Side-chain changes in a minibinder against an anti-sigma factor antagonist

The starting design was a 73-residue minibinder that laid two helices against its target, an anti-sigma factor antagonist from an Armatimonadota bacterium. Every structure and binding outcome described here was computed, and none was measured.

Target sequence: MNFKMETHSIESEPPVIELEGEVDVYTAPQLKQQMINLLESGAKELIVDLTKVDYLDSTALGVLIGGLKRMREREGNMVLVCPSPRILRVFEITGLDKIFEIYHSLEDANESMGKESG

Starting binder sequence: MDLFELYIAVLDLLLDFPDDEDIMSAVRRAVRAFARYFVENPDDDEDEDEEDELERRLEEALEELRRIKRRRQ

A model of the two together, with the target as the first chain:
């Protein structure tokens, strides 16, 4: 099992969920629970970093969409970091590249969310 | 099958068919329309007419993907 998930929460910056490996029916539930945990702790903004992800299936996409909905219901936002063209293709195939805000680096994602609040 | 489960079923089959932009355009539009509706509407603010239309479009997409899969086996 090569799946890893780490969350980085630094004061005054959005929490970042870093994922590595495969996000599928076996691992996506962990992602869902972490999103819910962060939301319940008061997060208004969330970054999901897909830089080291090799694989996403329909279950993973469903969890990501659900996370975006939950954030928006609380007037927050969720963005993705996806520098890999191969993984970005998954969003393009499904048309979800028009639903998510997808950035090529964590720095770009943080800059975008920081300007919104400034 | 509820609407979200139908949506996931469509996504699952769609990911099995790489790189057919022309045939998949209507399918991608249906998937995107549902995702936008789902994300933008709170659980307690449902539009029954829009959900019926989304259901119809997703069912059509699912049938089309199943038809393509059968021809390619």
């Amino acid at each position: 099992m090569n799946f890893k998930m780490e969350t980085h929460s630094i004061e005054s910056e959005p929490p970042v969920i870093e994922l590595e490996g495969e996000v599928d029916v076996y691992t996506a539930p962990q992602l869902k629970q972490q999103m819910i945990n962060l939301l319940e702790s008061g997060a208004k903004e969330l970054i999901v970093d897909l830089t080291k992800v090799d694989y996403l299936d329909s279950t993973a996409l469903g969890v990501l969409i659900g996370g975006l909905k939950r954030m928006r219901e609380r007037e927050g936002n969720m963005v993705l970091v996806c520098p890999s063209p191969r993984i970005l293709r998954v969003f393009e195939i499904t048309g979800l590249d028009k639903i998510f805000e997808i950035y090529h680096s964590l720095e770009d994602a943080n800059e975008s969310m920081g300007k919104e609040s400034g | 099958m509820d609407l979200f489960e139908l949506y996931i079923a469509v996504l699952d089959l769609l990911l099995d068919f790489p790189d057919d932009e022309d045939i998949m355009s209507a399918v991608r539009r249906a998937v995107r329309a549902f995702a936008r509706y789902f994300v933008e509407n709170p659980d307690d603010d449902e539009d029954e007419d829009e959900e019926d239309e989304l259901e119809r479009r997703l069912e059509e997409a699912l049938e089309e993907l199943r038809r393509i899969k059968r021809r390619r086996q």

On the binder's first helix, F4 lay over target G62, D12 hydrogen-bonded to S58, and L11, L14 and L15 together covered target D57, L61, I93 and T94. The second helix ran from target I93 past I99 to I65, L68, K69 and R72. In the binder's loops, D19 and D43 formed salt bridges with target R89 and K69, respectively. Each round mutated the current lead, initially this design, and was compared with it.

1. The mutations I8V and R32V were together predicted to weaken binding. On the first helix, I8 had only grazed target S58 and G62, whereas valine rested against S58. On the second, R32 had lain along target K98 and I99, while the shorter valine met G95 instead. Lost reach may have mattered, but the effect of R32V was not isolated.

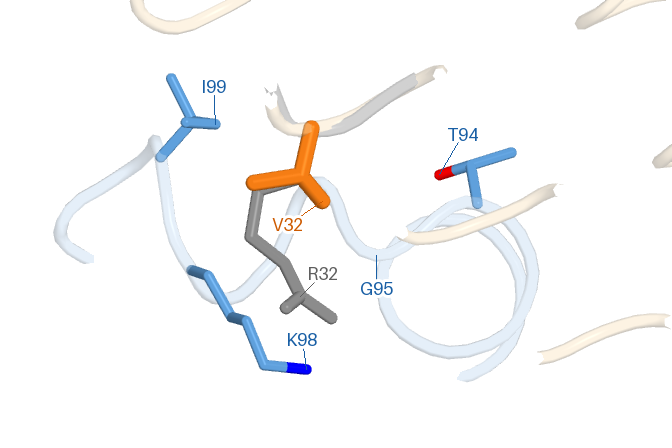
R32V beside target T94, G95, K98 and I99, with the old side chain in gray, the new one in orange and target residues in blue. Dashes in these pictures mark polar contacts in a single prediction; the description keeps to bonds found in a majority of the models.

2. With I8V alone, predicted binding was reduced. Valine, one carbon smaller than isoleucine, again settled against target S58 and gave up the faint contact with G62. So small a change did not clearly explain the decline, and the starting design remained the lead.

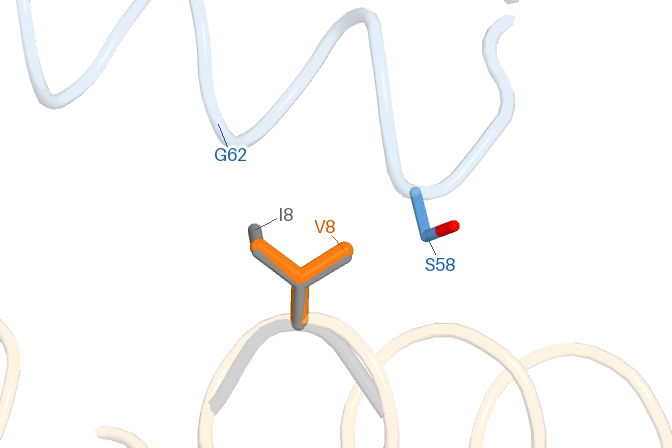
I8V with target S58 and G62.

3. F4N with L15V was predicted to be very harmful. The ring of F4 had covered target G62, and L15 had fitted against D57 and T94; the variant could not be placed reliably on the target. Both mutations removed nonpolar surface from the first helix, a plausible cause, although their shares could not be separated.

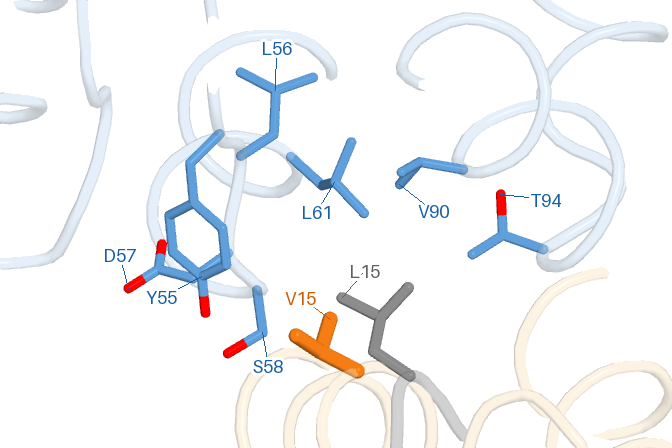
L15V among target D57, S58, L61, V90 and T94.

4. The F4L variant was predicted to bind more weakly. Leucine made no lasting target contact where phenylalanine had covered G62. Elsewhere, binder P18 reached target I93, but the D12 hydrogen bond to S58 and the R32 contact with I99 disappeared. Glycine leaves a flat patch on a helix, which a broad ring probably covers better than a smaller side chain.

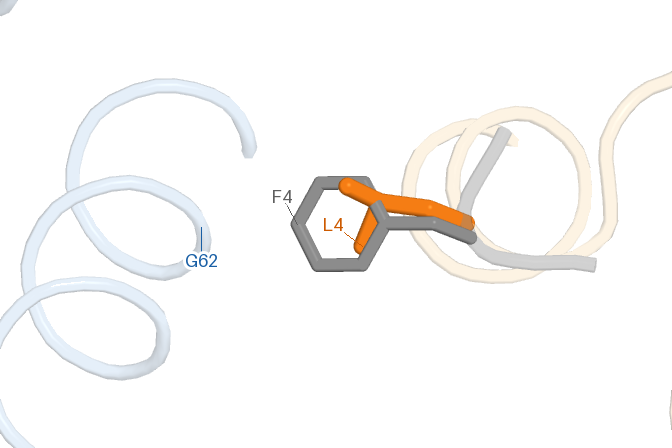
F4L opposite target G62.

5. F38L sharply reduced predicted binding. On the second helix, F38 had pressed against target I65 and K69 and made a backbone hydrogen bond to K69. With leucine, no dependable binding arrangement emerged. Since leucine is also hydrophobic, the size and flat shape of the ring were probably what suited this site.

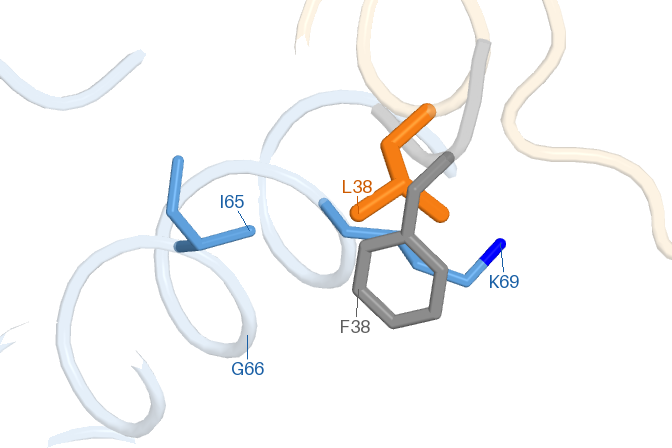
F38L near target I65, G66 and K69.

6. Combining L15A and R36K gave a design far inferior by the score. L15 had touched target D57 and T94, and R36 had lain against I99, but the variant's position on the target was uncertain. Alanine removes most of the leucine side chain while lysine preserves the charge of arginine, making L15A the likelier, though unproven, cause.

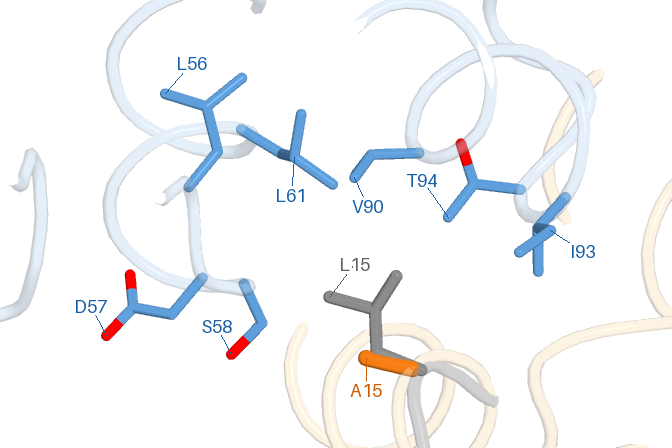
L15A facing target D57, S58, L61, V90 and T94.

7. The pair L14V and V39R was predicted to weaken binding greatly. L14 had rested on target I93 and T94, and V39 against L68 and R72. No trustworthy complex was obtained. Valine shortened the reach of position 14, and arginine at 39 would bring positive charge near target R72; either could have contributed.

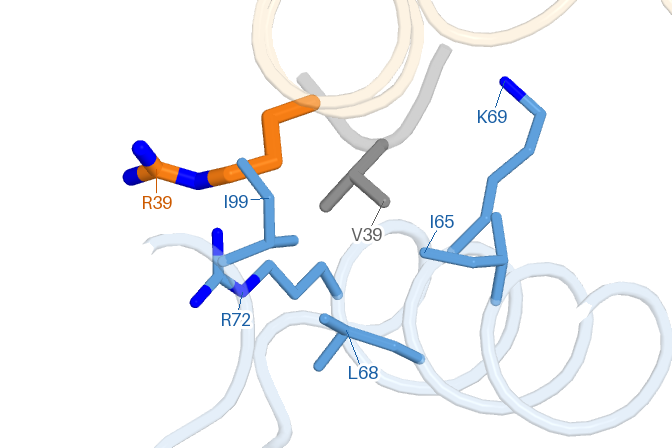
V39R, overlaid on the earlier design's pose, with target L68, K69, R72 and I99.

8. Predicted binding fell steeply with L15Y and A35L. Both mutations enlarged interface residues, L15 at target D57 and T94 and A35 at I99, and the model found no convincing fit. Crowding was a reasonable inference, since alanine often allows two helices to approach closely, but neither site was tested alone.

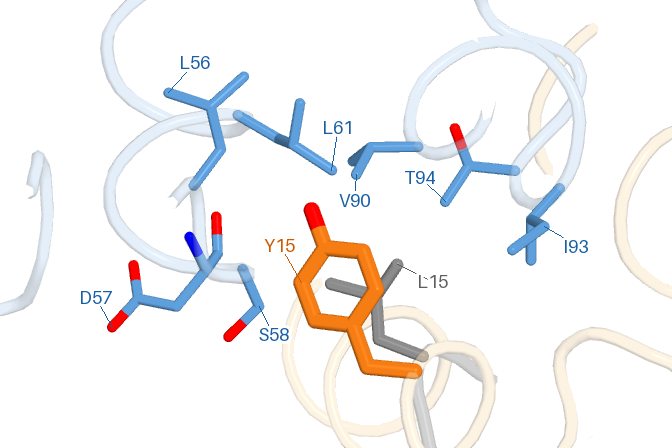
L15Y, superimposed on the earlier design's pose, among target D57, S58, L61 and T94.

9. D19W and A35M together were predicted to be strongly harmful. Tryptophan could not reproduce the salt bridge from loop residue D19 to target R89, and methionine added bulk where A35 met I99. The variant's placement was unreliable. As in round 8, a larger residue at 35 accompanied a large loss, without being shown to cause it.

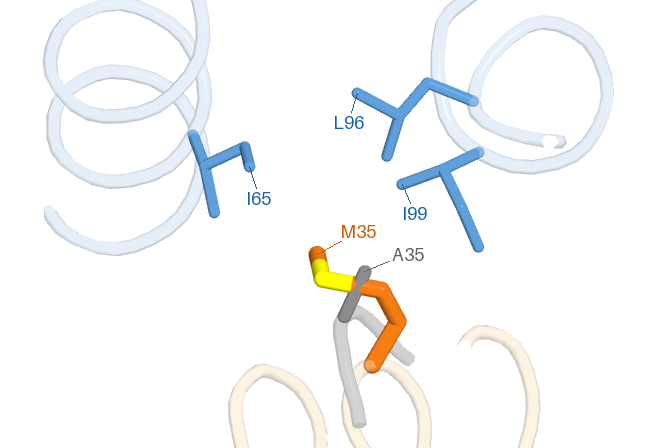
A35M beside target I65, L96 and I99.

10. A variant carrying L15F and R36P was predicted to bind much more weakly. It had no well-defined position, so the earlier contacts of L15 with target D57 and T94, and of R36 with I99, could not be followed. Proline lacks the backbone amide hydrogen that a helix needs, and may have distorted the second helix. Phenylalanine may also have fitted poorly at 15.

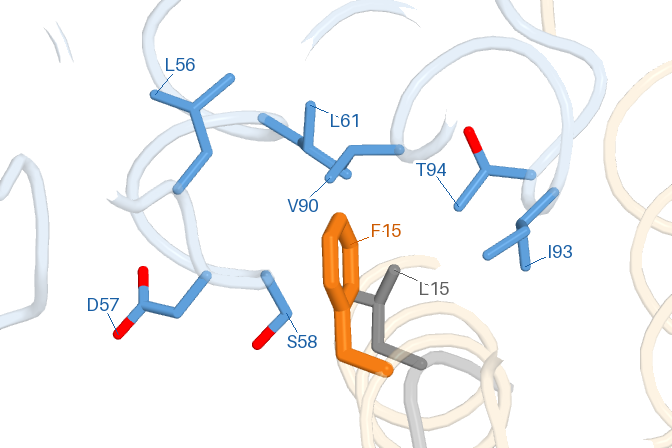
L15F, placed on the earlier design's pose, near target D57, S58, L61 and T94.

11. E21Q improved predicted binding and became the current lead. The mutation removed a negative charge from the loop between the binder's helices, where neither glutamate nor glutamine touched the target consistently. Binder R28 also lost its packing against target I93. The contacts did not explain the gain, which may have been indirect.

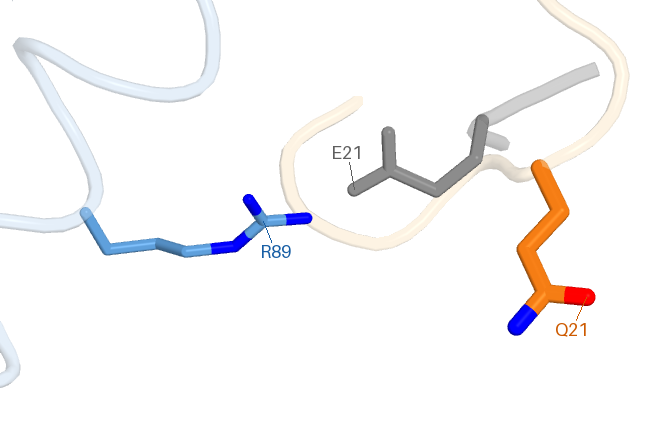
E21Q with target R89.

12. L14I, made on the new lead, was inferior by the score. Isoleucine retained leucine's contacts with target I93 and T94, while binder L15 gained contact with I93, and R28 with I93 and G95. Added contacts therefore did not ensure a better prediction. Isoleucine branches nearer the backbone and may have suited the helix less well.

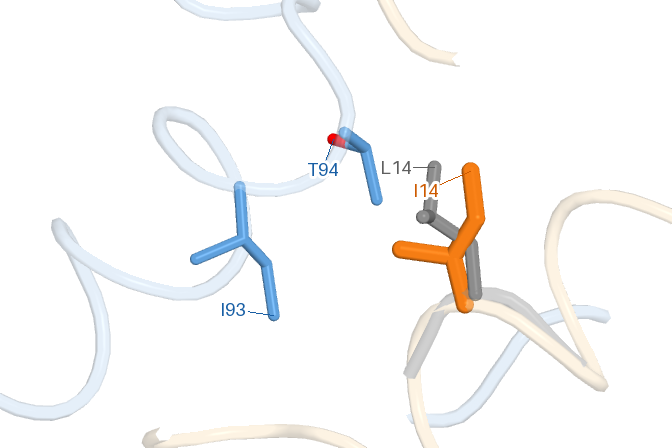
L14I against target I93 and T94.

13. In the E21Q background, I8V was predicted to be very harmful. Both isoleucine and valine lay against target S58, and the variant even regained the salt bridge between binder D19 and target R89. Nothing in these contacts accounted for so large a drop.

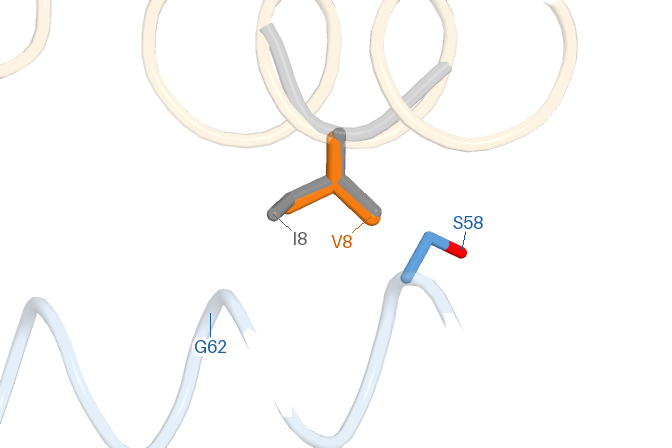
I8V alongside target S58 and G62.

14. With Y7F and M24L, the binder was predicted to bind more tightly, and both mutations were carried forward. Phenylalanine kept the first helix's contact with target I65 while shedding tyrosine's hydroxyl, which may suit that nonpolar neighbor. Position 24, on the second helix, had no persistent target contact before or after. Binder L11, D12 and R28 gained packing against target L96, S58 and I93, respectively, while L14 lost I93. The benefit could not be assigned to either mutation alone.

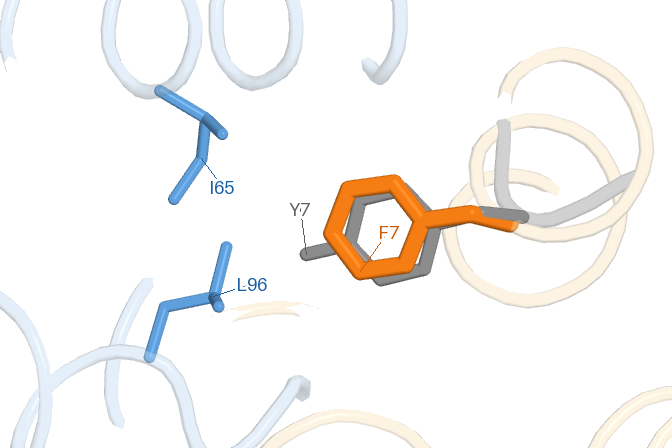
Y7F near target I65 and L96.

15. L14A greatly reduced predicted binding. Leucine had rested against target T94, whereas alanine only brushed I93. Binder R28 also lost T94, and neither its new hydrogen bond to the target E92 backbone nor a contact from P18 to I93 compensated. Together with round 12, this suggested that both the size and the shape of leucine mattered.

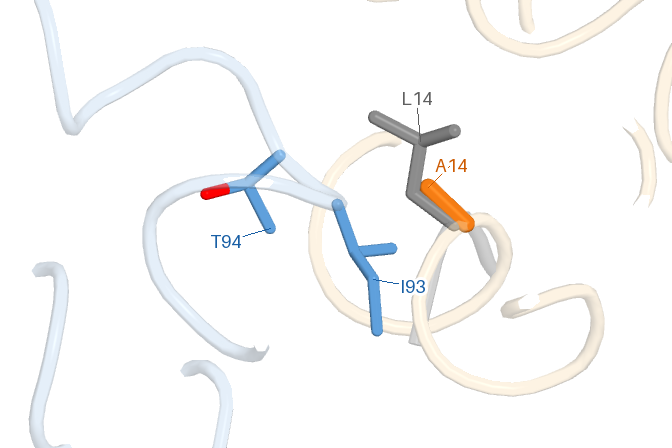
L14A opposite target I93 and T94.

16. I8V with V31I left predicted binding essentially unchanged, and the lead was kept. Position 8 still met target S58. On the second helix, the larger isoleucine at 31 added target T94 to valine's contact with L96, and binder L14 regained I93. This extra packing brought no evident net benefit.

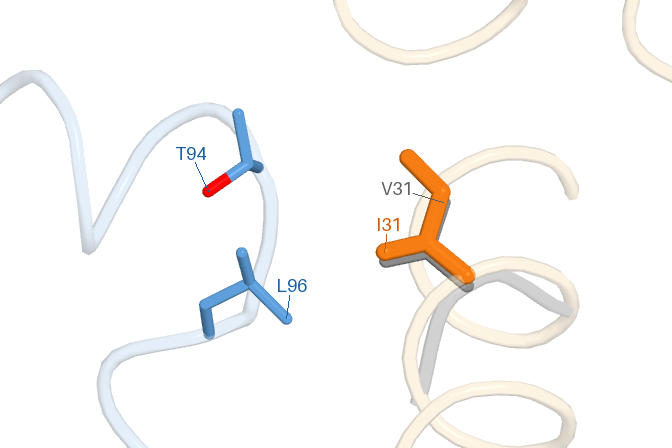
V31I with target T94 and L96.

17. On the same lead, I8V alone was predicted to be harmless, but no improvement, and was not adopted. Valine touched target S58 as isoleucine had. The contrast with rounds 2 and 13 suggested that the effect depended on the surrounding sequence, or on variability in the predictions.

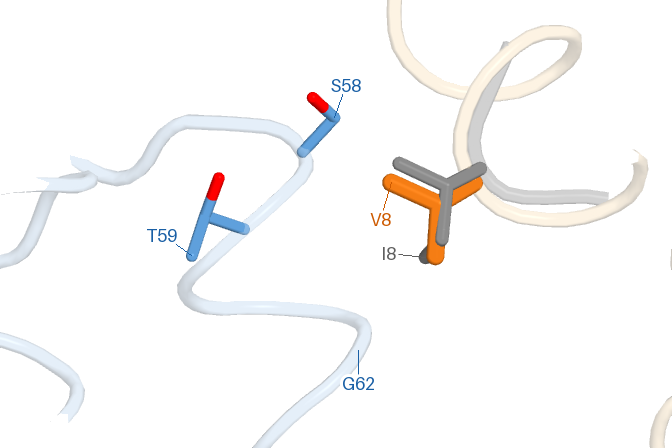
I8V near target S58, T59 and G62.

The best design overall came from round 14 and carried Y7F, E21Q and M24L. It was superior to the start by the score, and its interface was modelled with confidence.

Final binder sequence: MDLFELFIAVLDLLLDFPDDQDILSAVRRAVRAFARYFVENPDDDEDEDEEDELERRLEEALEELRRIKRRRQ

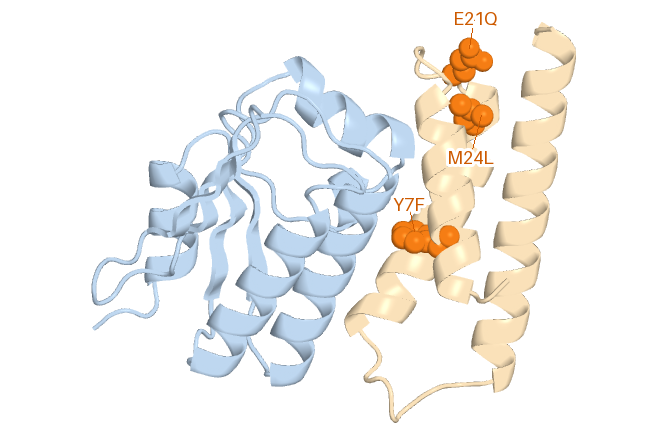
The final complex, with the target in pale blue, the binder in pale orange and the side chains that differ from the start as orange spheres.

For this target, the predictions favored a largely nonpolar face spread over two helices. Phenylalanine was preferred to leucine at binder position 4, over target G62, and at 38, against I65 and K69. Leucine was preferred to isoleucine or alanine at 14, against target T94. The best design also kept L15 against target D57, S58, V90 and T94, and a small A35 against I99; every replacement there fared badly, though always alongside another mutation. Isoleucine was the safer choice at 8, beside target S58.

Binder F7, L11, V31 and V39 completed the nonpolar face, and R28, R32 and R36 lay along the target from I93 to I99. Polar contacts included binder D12 with target S58, and N41 and D43 with K69. The predictions favored keeping Q21 and the F7 and L24 pair, and argued against shrinking the rings at 4 and 38 or the leucine at 14. More tentatively, they discouraged bulk at 35, proline at 36 and positive charge facing target R72.